# Edits to a minibinder against a SnoaL-like domain protein

The target is a SnoaL-like domain protein from Alphaproteobacteria.

Target sequence: MTLKSEIEKIDDGFFAALNAMFEGDVAPMEALWSHADDVIYMGPSPDLFHIGWKVTDQDWVAQGRALLGGSIKVLNRHVVLGDTLATVHHVAEASGQGDGSGIRMRGTNVYRHEGGAWKLIAHHSDPLPYIDL

Starting binder sequence: SSGGQSVKARVRAAKALVEEMPELLEGKSEAAERLIEVVRSGASPEEINRAASDPELFPYLLRAAIEYPPD

The predicted pose of the binder on its target:
């Protein structure tokens, strides 16, 4: 398996973890993240900007409690490889809405090689309100 | 199903947003003002869901869903 393929498989795990979180199960998301004090989470909430695992985990747990439902899938993805960091840039579609339309999201995941494994150290995502669906 | 849960979650969040956090919407945009009007008029869940489905509103709906979760 190439490094690019390995990172893509891990990033598939991120979208699976989001789908589990929509149903209230945040354990996959918690396992995917590095638990370091330098991780960064910038979600689509207007006030969300977290540094460190503790506040990031609290926010994921809160999102799980909301029982959001629906699903998300990646539409387009590009991987940039470094030695100990990899970035993944994507457009994704969150769906499950009753009118058939989805919400397009643009985002970036940064993975760091830690202790023999690649862990998520930064996630940034926002909706694309000016793109027709 | 998860699709039905998504619609229910969005309608619940929209009602919470308008009823408990209207300052996040007031004066912000046409989509925000429409959601306020639709919820306050007592519109059907289908109408509320349609108004709440504008992508502009997603960050605010997420905030309300987190602050006012189901029991």
């Amino acid at each position: 398996m190439t490094l690019k393929s390995e990172i893509e498989k891990i990033d598939d795990g991120f979208f699976a973890a989001l789908n589990a979180m929509f149903e209230g199960d945040v354990a996959p998301m918690e396992a995917l993240w590095s638990h370091a004090d330098d991780v960064i989470y910038m979600g689509p909430s207007p006030d969300l900007f977290h540094i460190g695992w503790k506040v990031t985990d609290q926010d994921w747990v809160a999102q799980g409690r909301a029982l959001l439902g629906g699903s998300i899938k990646v539409l387009n993805r590009h991987v940039v490889l470094g030695d100990t960091l990899a970035t993944v840039h994507h457009v994704a579609e969150a769906s499950g809405q009753g009118d058939g339309s989805g919400i397009r999201m643009r985002g970036t995941n940064v993975y760091r090689h830690e202790g023999g494994a690649w862990k998520l150290i930064a996630h940034h995502s926002d909706p694309l309100p000016y793109i027709d669906l | 199903s998860s699709g039905g849960q998504s619609v229910k979650a969005r309608v619940r969040a929209a009602k919470a947003l308008v009823e408990e956090m209207p300052e996040l919407l007031e004066g912000k945009s046409e989509a925000a003002e429409r959601l306020i009007e639709v919820v306050r008029s007592g519109a059907s869940p289908e109408e509320i869901n349609r108004a709440a489905s504008d992508p502009e509103l997603f960050p605010y709906l997420l905030r309300a869903a987190i602050e006012y979760p189901p029991d």

All structures and outcomes here are computed, so every statement about binding is a prediction rather than a measurement.

## Gln5→Phe

Gln5→Phe, in the binder's N-terminal loop, brings a large predicted gain over the starting design. Gln5 hydrogen-bonds to the backbone of target Leu67 and lies against Gly69. Phe5 rests on target Leu68 instead, the binder settles into a new position, and its Ser6 forms a backbone-to-backbone hydrogen bond with that same leucine. An aromatic ring suits a greasy neighbor, and this pairing probably helps hold the loop where its backbone can bond. The variant becomes the baseline, the best design so far, against which edits are judged.

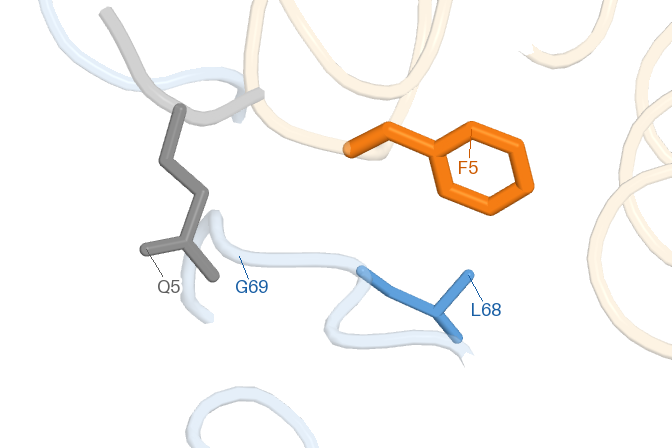
Gln5→Phe near target Leu68 and Gly69, with the old binder laid onto the new pose; the old side chain is gray, the new one orange and the target blue. In every panel, a dashed line is a polar contact in that particular model; the text counts only contacts that most of the models share.

## Gly4→Asp/Pro59→Tyr

The variant Gly4→Asp/Pro59→Tyr ranks worse and is set aside. In the loop, Gly4 only grazes the target, whereas Asp4 presses against target Ala94, Ser95 and Ile103. In helix 4, Tyr59 keeps the proline's contacts with target Pro44, Ser45, Pro46 and Pro127 and adds a hydrogen bond to Asp126. However, the binder moves, and its Pro55, Tyr60 and Leu62 lose contacts. A carboxylate beside nonpolar side chains may be costly, although this pair alone cannot assign the loss to either edit.

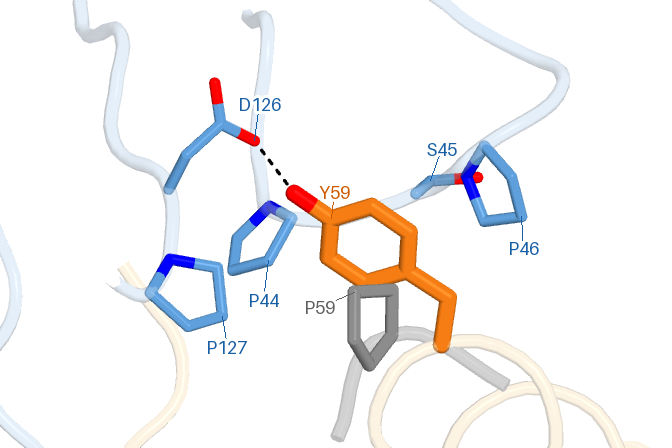
Pro59→Tyr with target Pro44, Ser45, Pro46, Asp126 and Pro127.

## Ala65→Phe

A large predicted loss follows Ala65→Phe. The alanine, in helix 4, sits just within reach of target Ala66 and Leu68. With phenylalanine there, the binder cannot be placed reliably, so the ring's contacts are unknown. The likeliest reading is that the gap is too narrow for it. Ala65 stays.

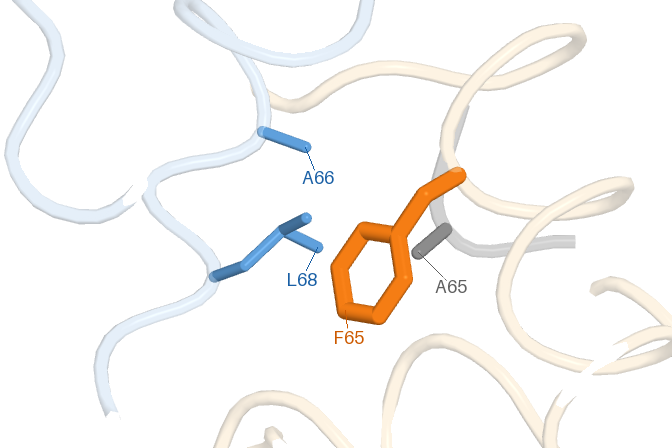
Ala65→Phe beside target Ala66 and Leu68.

## Gly3→Ile/Arg10→Asn

Gly3→Ile/Arg10→Asn leaves the ranking essentially unchanged. Ile3 turns a glancing loop contact into packing against target Gly102 and Ile103. In helix 1, Arg10 brushes target Gly96 and Asp99, while the shorter Asn10 finds no lasting partner. Binder Ser2 gains a backbone hydrogen bond with target Gly96, but binder Leu62 leaves target Leu68. These changes may offset one another, and neither edit is kept.

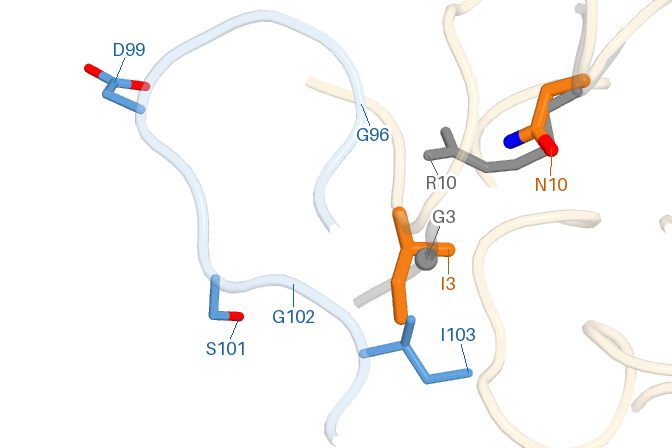
Gly3→Ile/Arg10→Asn with target Gly96, Asp99, Ser101, Gly102 and Ile103.

## Pro59→Tyr

On its own, Pro59→Tyr ranks about level with the baseline and is not adopted. The tyrosine again covers the proline-rich patch and hydrogen-bonds to target Asp126, and binder Phe58 reaches target Pro127. In exchange, binder Tyr60 loses target Pro46 and binder Leu62 loses target Pro44. The larger ring appears to trade one set of contacts for another. The earlier loss with Gly4→Asp/Pro59→Tyr therefore points to Asp4, alone or in combination with the tyrosine.

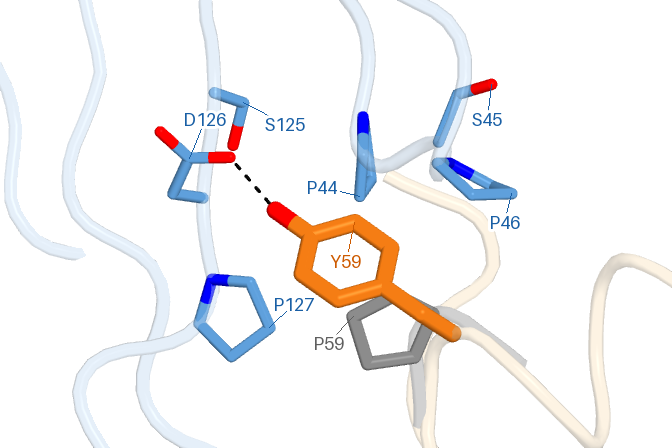
Pro59→Tyr among target Pro44, Ser45, Pro46, Ser125, Asp126 and Pro127.

## Ser6→Thr/Arg10→Lys

Ser6→Thr/Arg10→Lys gives a predicted loss, though both edits are conservative. Thr6 preserves the loop's backbone hydrogen bond with target Leu68 and also lies against Gly69. Lys10 gives up the arginine's faint contact with target Gly96 and Asp99, and binder Ser1 gains a hydrogen bond with target His123. These contacts do not explain the decline, and the baseline stands.

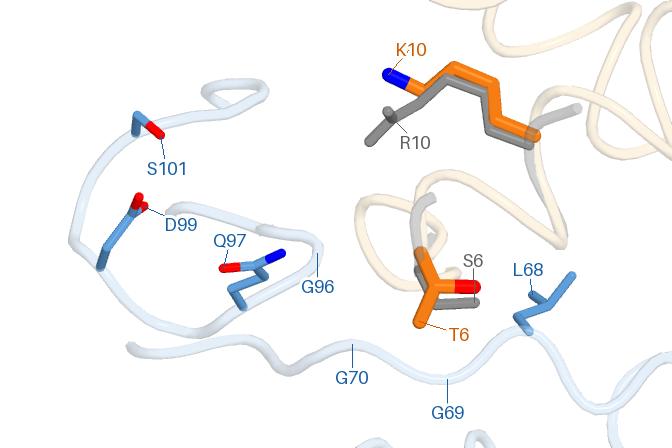
Ser6→Thr/Arg10→Lys with target Leu68, Gly69, Gly70, Gly96, Gln97, Asp99 and Ser101.

## Phe5→Ala

With Phe5→Ala, the design ranks far worse. The ring's contact with target Leu68 disappears, and the remaining methyl group only skims Leu67. The binder repositions, losing the Ser6 backbone bond to target Leu68 and the packing of Phe58 against target Pro44 and Ile103. New contacts elsewhere do not compensate. Phe5, which is retained, thus seems to support the placement of both the loop and helix 4.

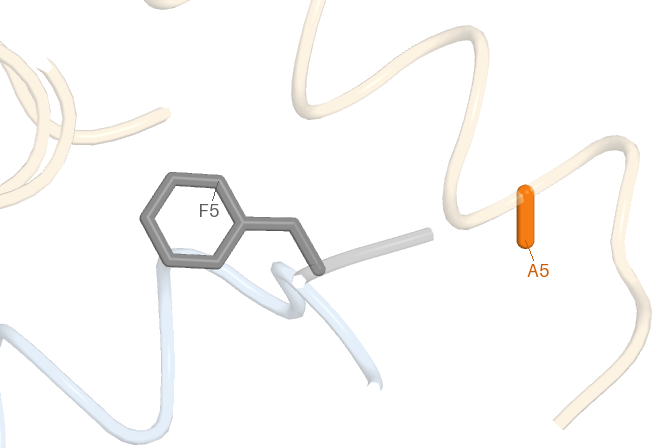
Phe5→Ala, with the old binder laid onto the new pose and no target residue near enough to be drawn.

## Gly3→Ala/Ile66→Tyr

The pair Gly3→Ala/Ile66→Tyr produces a large predicted loss and is dropped. Ala3, like the glycine, makes only marginal contact, now with target Ile103 alone. In helix 4, Ile66 leans on target Gln63; Tyr66 does too, adding a hydrogen bond to it and contact with Ala66. Farther along the interface, binder Pro59 comes away from target Pro44 and Ser45. The bulky tyrosine may disturb the seating of the helix, but an effect of Ala3 cannot be excluded.

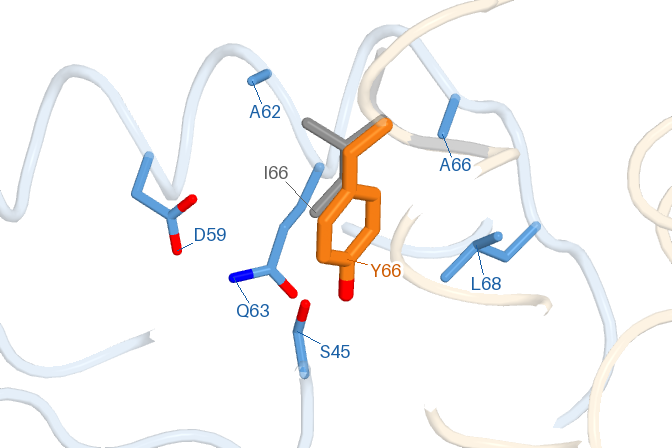
Ile66→Tyr with target Ser45, Asp59, Ala62, Gln63, Ala66 and Leu68.

## Pro70→Asn

Pro70→Asn ranks far below the baseline. Pro70, in the binder's C-terminal loop, nestles against target Ala66 and Leu67, whereas Asn70 holds no consistent contact. Binder Arg12 gains a hydrogen bond to the backbone of target Ala66, without rescuing the variant. Proline offers both a nonpolar surface and a stiff backbone, and the flexible, polar asparagine probably forfeits both benefits. The proline remains.

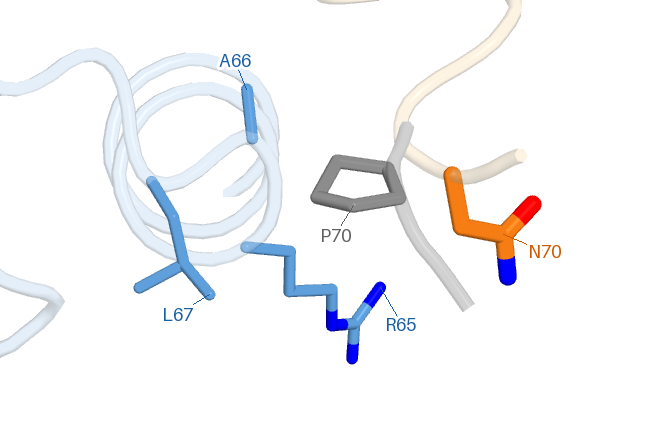
Pro70→Asn near target Arg65, Ala66 and Leu67.

## Arg10→Glu/Pro55→Ala

Arg10→Glu/Pro55→Ala yields a predicted gain and becomes the new baseline. Glu10 has no persistent partner, in place of the arginine's light contact with target Gly96 and Asp99. Ala55, in helix 4, fits against target Ile103 and Pro129 just as the proline does. The additions lie elsewhere: binder Gly3 forms a backbone-to-backbone hydrogen bond with target Gly96, and binder Arg12 bonds to the backbone of target Ala66.

Alanine may let the helix settle more comfortably, or the charge reversal may alter how the N-terminal loop lies. Neither edit is tested alone, so the credit belongs to the pair.

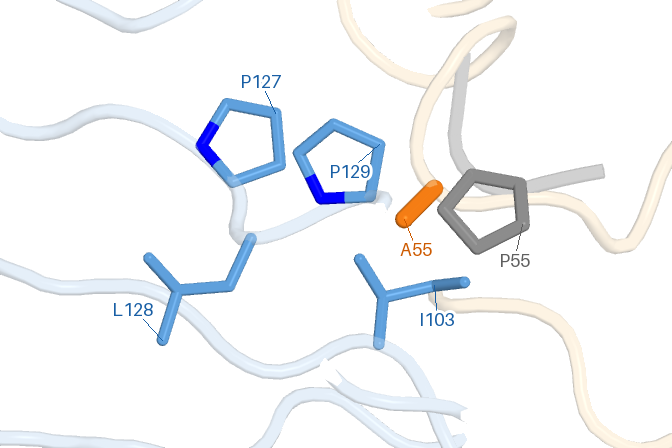
Pro55→Ala with target Ile103, Pro127, Leu128 and Pro129.

## Ser1→Phe/Ala55→Gly

Against the new baseline, Ser1→Phe/Ala55→Gly ranks worse and is not kept. Ser1, at the tip of the chain, lies against target Gln97; Phe1 merely brushes Asp99 and Ser101, while binder Ser2 takes over the Gln97 contact and hydrogen-bonds to target Ser95. Gly55 is left with only faint contact to target Ile103, Pro127 and Pro129. Removing the methyl group from this nonpolar patch is a plausible cause, especially as glycine also destabilizes helices, but Phe1 could contribute.

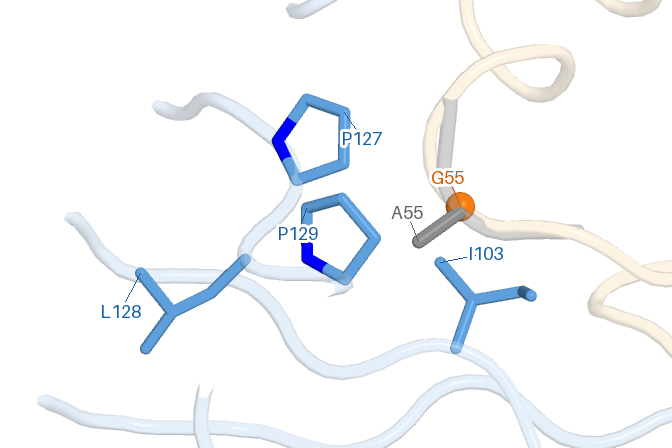
Ala55→Gly with target Ile103, Pro127, Leu128 and Pro129.

## Ser1→Ala

Ser1→Ala makes no appreciable difference to the ranking, and the baseline keeps its serine. Like Phe1, Ala1 leaves target Gln97 and hovers near Asp99 and Ser101. The terminal contact with Gln97 therefore looks dispensable. This adds some weight to Gly55 as the cause of the preceding loss, without clearing the much larger phenylalanine.

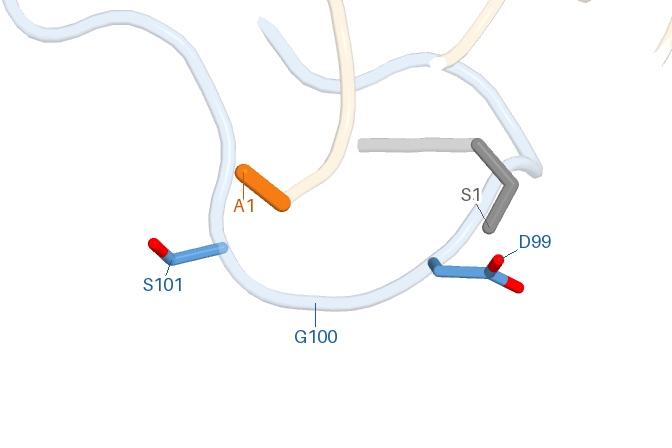
Ser1→Ala near target Asp99, Gly100 and Ser101, with the old binder laid onto the new pose.

## Val7→Ser

The ranking holds about steady with Val7→Ser, which is not carried forward. In this baseline, Val7 of helix 1 has no regular contact with the target, and neither does the serine. Elsewhere, binder Pro59 loses target Ser45, and the salt bridge between binder Arg63 and target Asp47 disappears. That charge pair apparently contributes little to predicted binding.

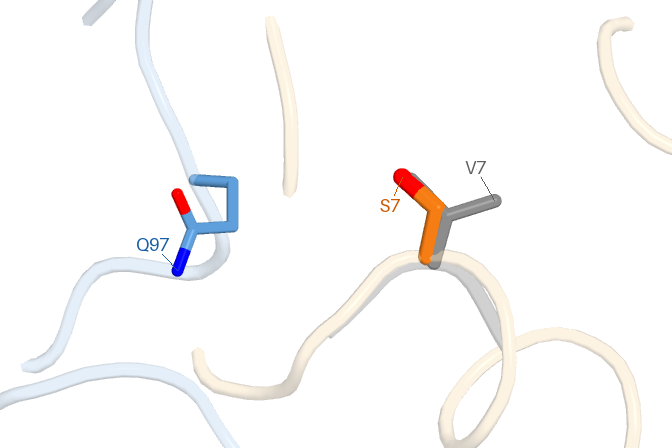
Val7→Ser near target Gln97.

## Ser2→Ala/Ala9→Tyr

Ser2→Ala/Ala9→Tyr incurs a large predicted loss. Ala2 loosens the serine's contact with target Ser101, while Tyr9, in helix 1, rests on target Leu68 as the alanine does. The loop makes new contacts, with binder Gly4 backbone-bonded to target Gly96 and Phe5 reaching target Phe22 and Ala94, but binder Ala55 parts from target Ile103. Tyrosine may crowd a leucine already surrounded by binder side chains, though the two edits are not separated. Both are discarded.

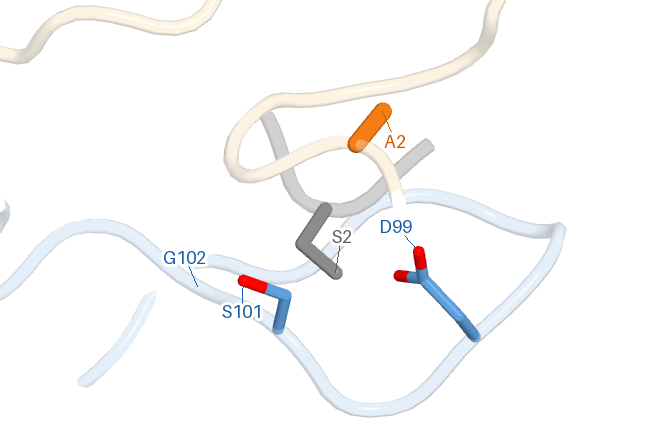
Ser2→Ala with target Asp99, Ser101 and Gly102.

## Phe5→Gln

Restoring the original residue with Phe5→Gln makes the design rank far worse. The modeled binder no longer has a dependable position, even with Glu10 and Ala55 present. Glutamine is long, but its polar amide is presumably a poor substitute for the ring's broad nonpolar face against target Leu68. Phe5 stays in the baseline.

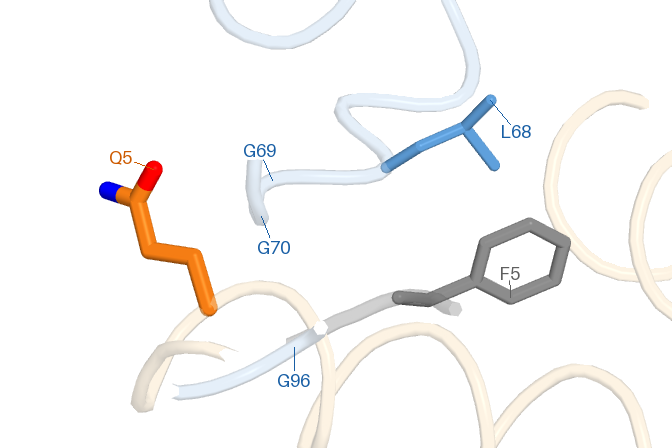
Phe5→Gln laid onto the earlier design's pose, with target Leu68, Gly69, Gly70 and Gly96.

## Ser2→Tyr/Phe5→His

For Ser2→Tyr/Phe5→His, the predicted loss is large, and the variant is rejected. The baseline's Ser2 lies against target Ser101 and its Phe5 against Leu68; the variant yields no trustworthy arrangement to compare. Histidine is aromatic but smaller and more polar than phenylalanine, so a loss would fit the results with alanine and glutamine. The added bulk of Tyr2 may also matter.

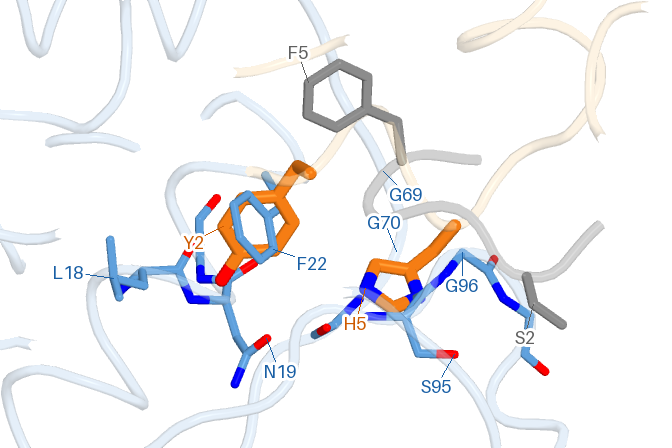
Ser2→Tyr/Phe5→His laid onto the earlier design's pose, with target residues including Phe22, Gly69, Gly70, Ser95, Gly96 and Gln97.

## Ala55→Leu

Ala55→Leu falls far in the ranking and is not adopted. Alanine fits against target Ile103 and Pro129, but with leucine no convincing complex emerges. Since leucine is both nonpolar and well suited to helices, size is the probable obstacle. The site accepts proline and alanine, so it appears to be a shallow one.

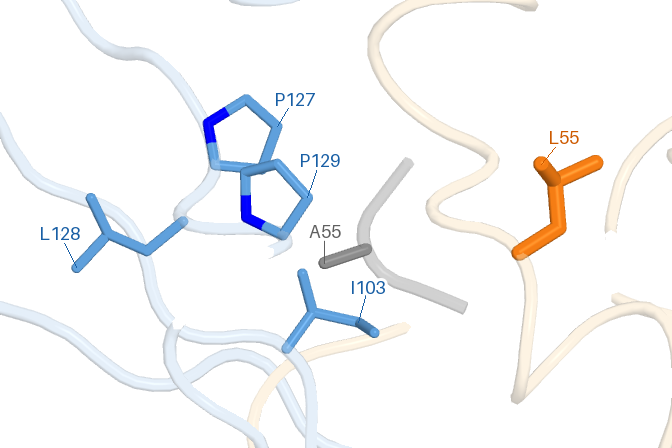
Ala55→Leu laid onto the earlier design's pose, with target Ile103, Pro127, Leu128 and Pro129.

## Val7→Ile

Val7→Ile is roughly neutral and leaves the baseline in place. The longer side chain just reaches target Gln97, where valine makes no sustained contact. Binder Ser2 gains contact with that glutamine and a hydrogen bond to target Ser95, while the salt bridge from binder Arg63 to target Asp47 is again lost. With serine, valine and isoleucine ranking alike, position 7 seems peripheral.

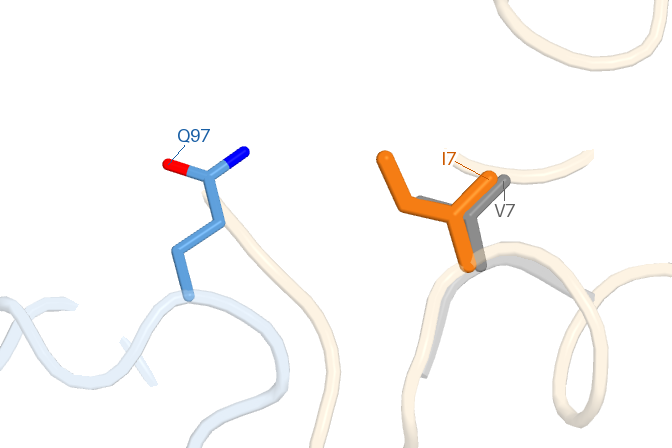
Val7→Ile near target Gln97.

## The final design and what the target favors

The best design overall carries Gln5→Phe/Arg10→Glu/Pro55→Ala. It ranks far better than the start, and its interface is predicted with confidence.

Final binder sequence: SSGGFSVKAEVRAAKALVEEMPELLEGKSEAAERLIEVVRSGASPEEINRAASDAELFPYLLRAAIEYPPD

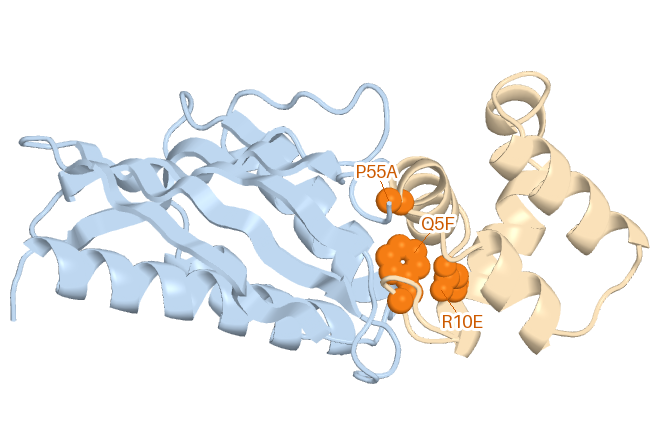
The final complex, with the target pale blue, the binder pale orange and the side chains that differ from the start as orange spheres.

The predictions favor a large, nonpolar ring at binder position 5 against target Leu68: phenylalanine ranks far above glutamine or alanine. Binder Ala9 and Leu62 meet the same leucine, and the loop is further secured by backbone hydrogen bonds from Gly3 to target Gly96 and from Ser6 to target Leu68.

Along helix 4, the modeled interface rests on close nonpolar fit. Binder Phe58 covers target Pro44, Ile103 and Met105, Pro59 lies on the proline-rich patch, and Ile66 meets target Ala62 and Gln63. Position 55 favors a compact side chain, with alanine, accompanied by Glu10, ranking best. Position 65 favors alanine over phenylalanine, and Pro70 is worth preserving against target Ala66 and Leu67. Positions 1 and 7 tolerate modest changes, and the salt bridge to target Asp47 appears optional.

The predictions argue against bulk at positions 55 and 65 and against small or polar residues in place of Phe5, as well as asparagine in place of Pro70. Asp4, Tyr9, Gly55 and Tyr66 are also suspect, though each appears only in a paired edit. Extra hydrogen bonds are a poor guide here, since several variants gain one yet rank no better, often while losing nonpolar contacts elsewhere.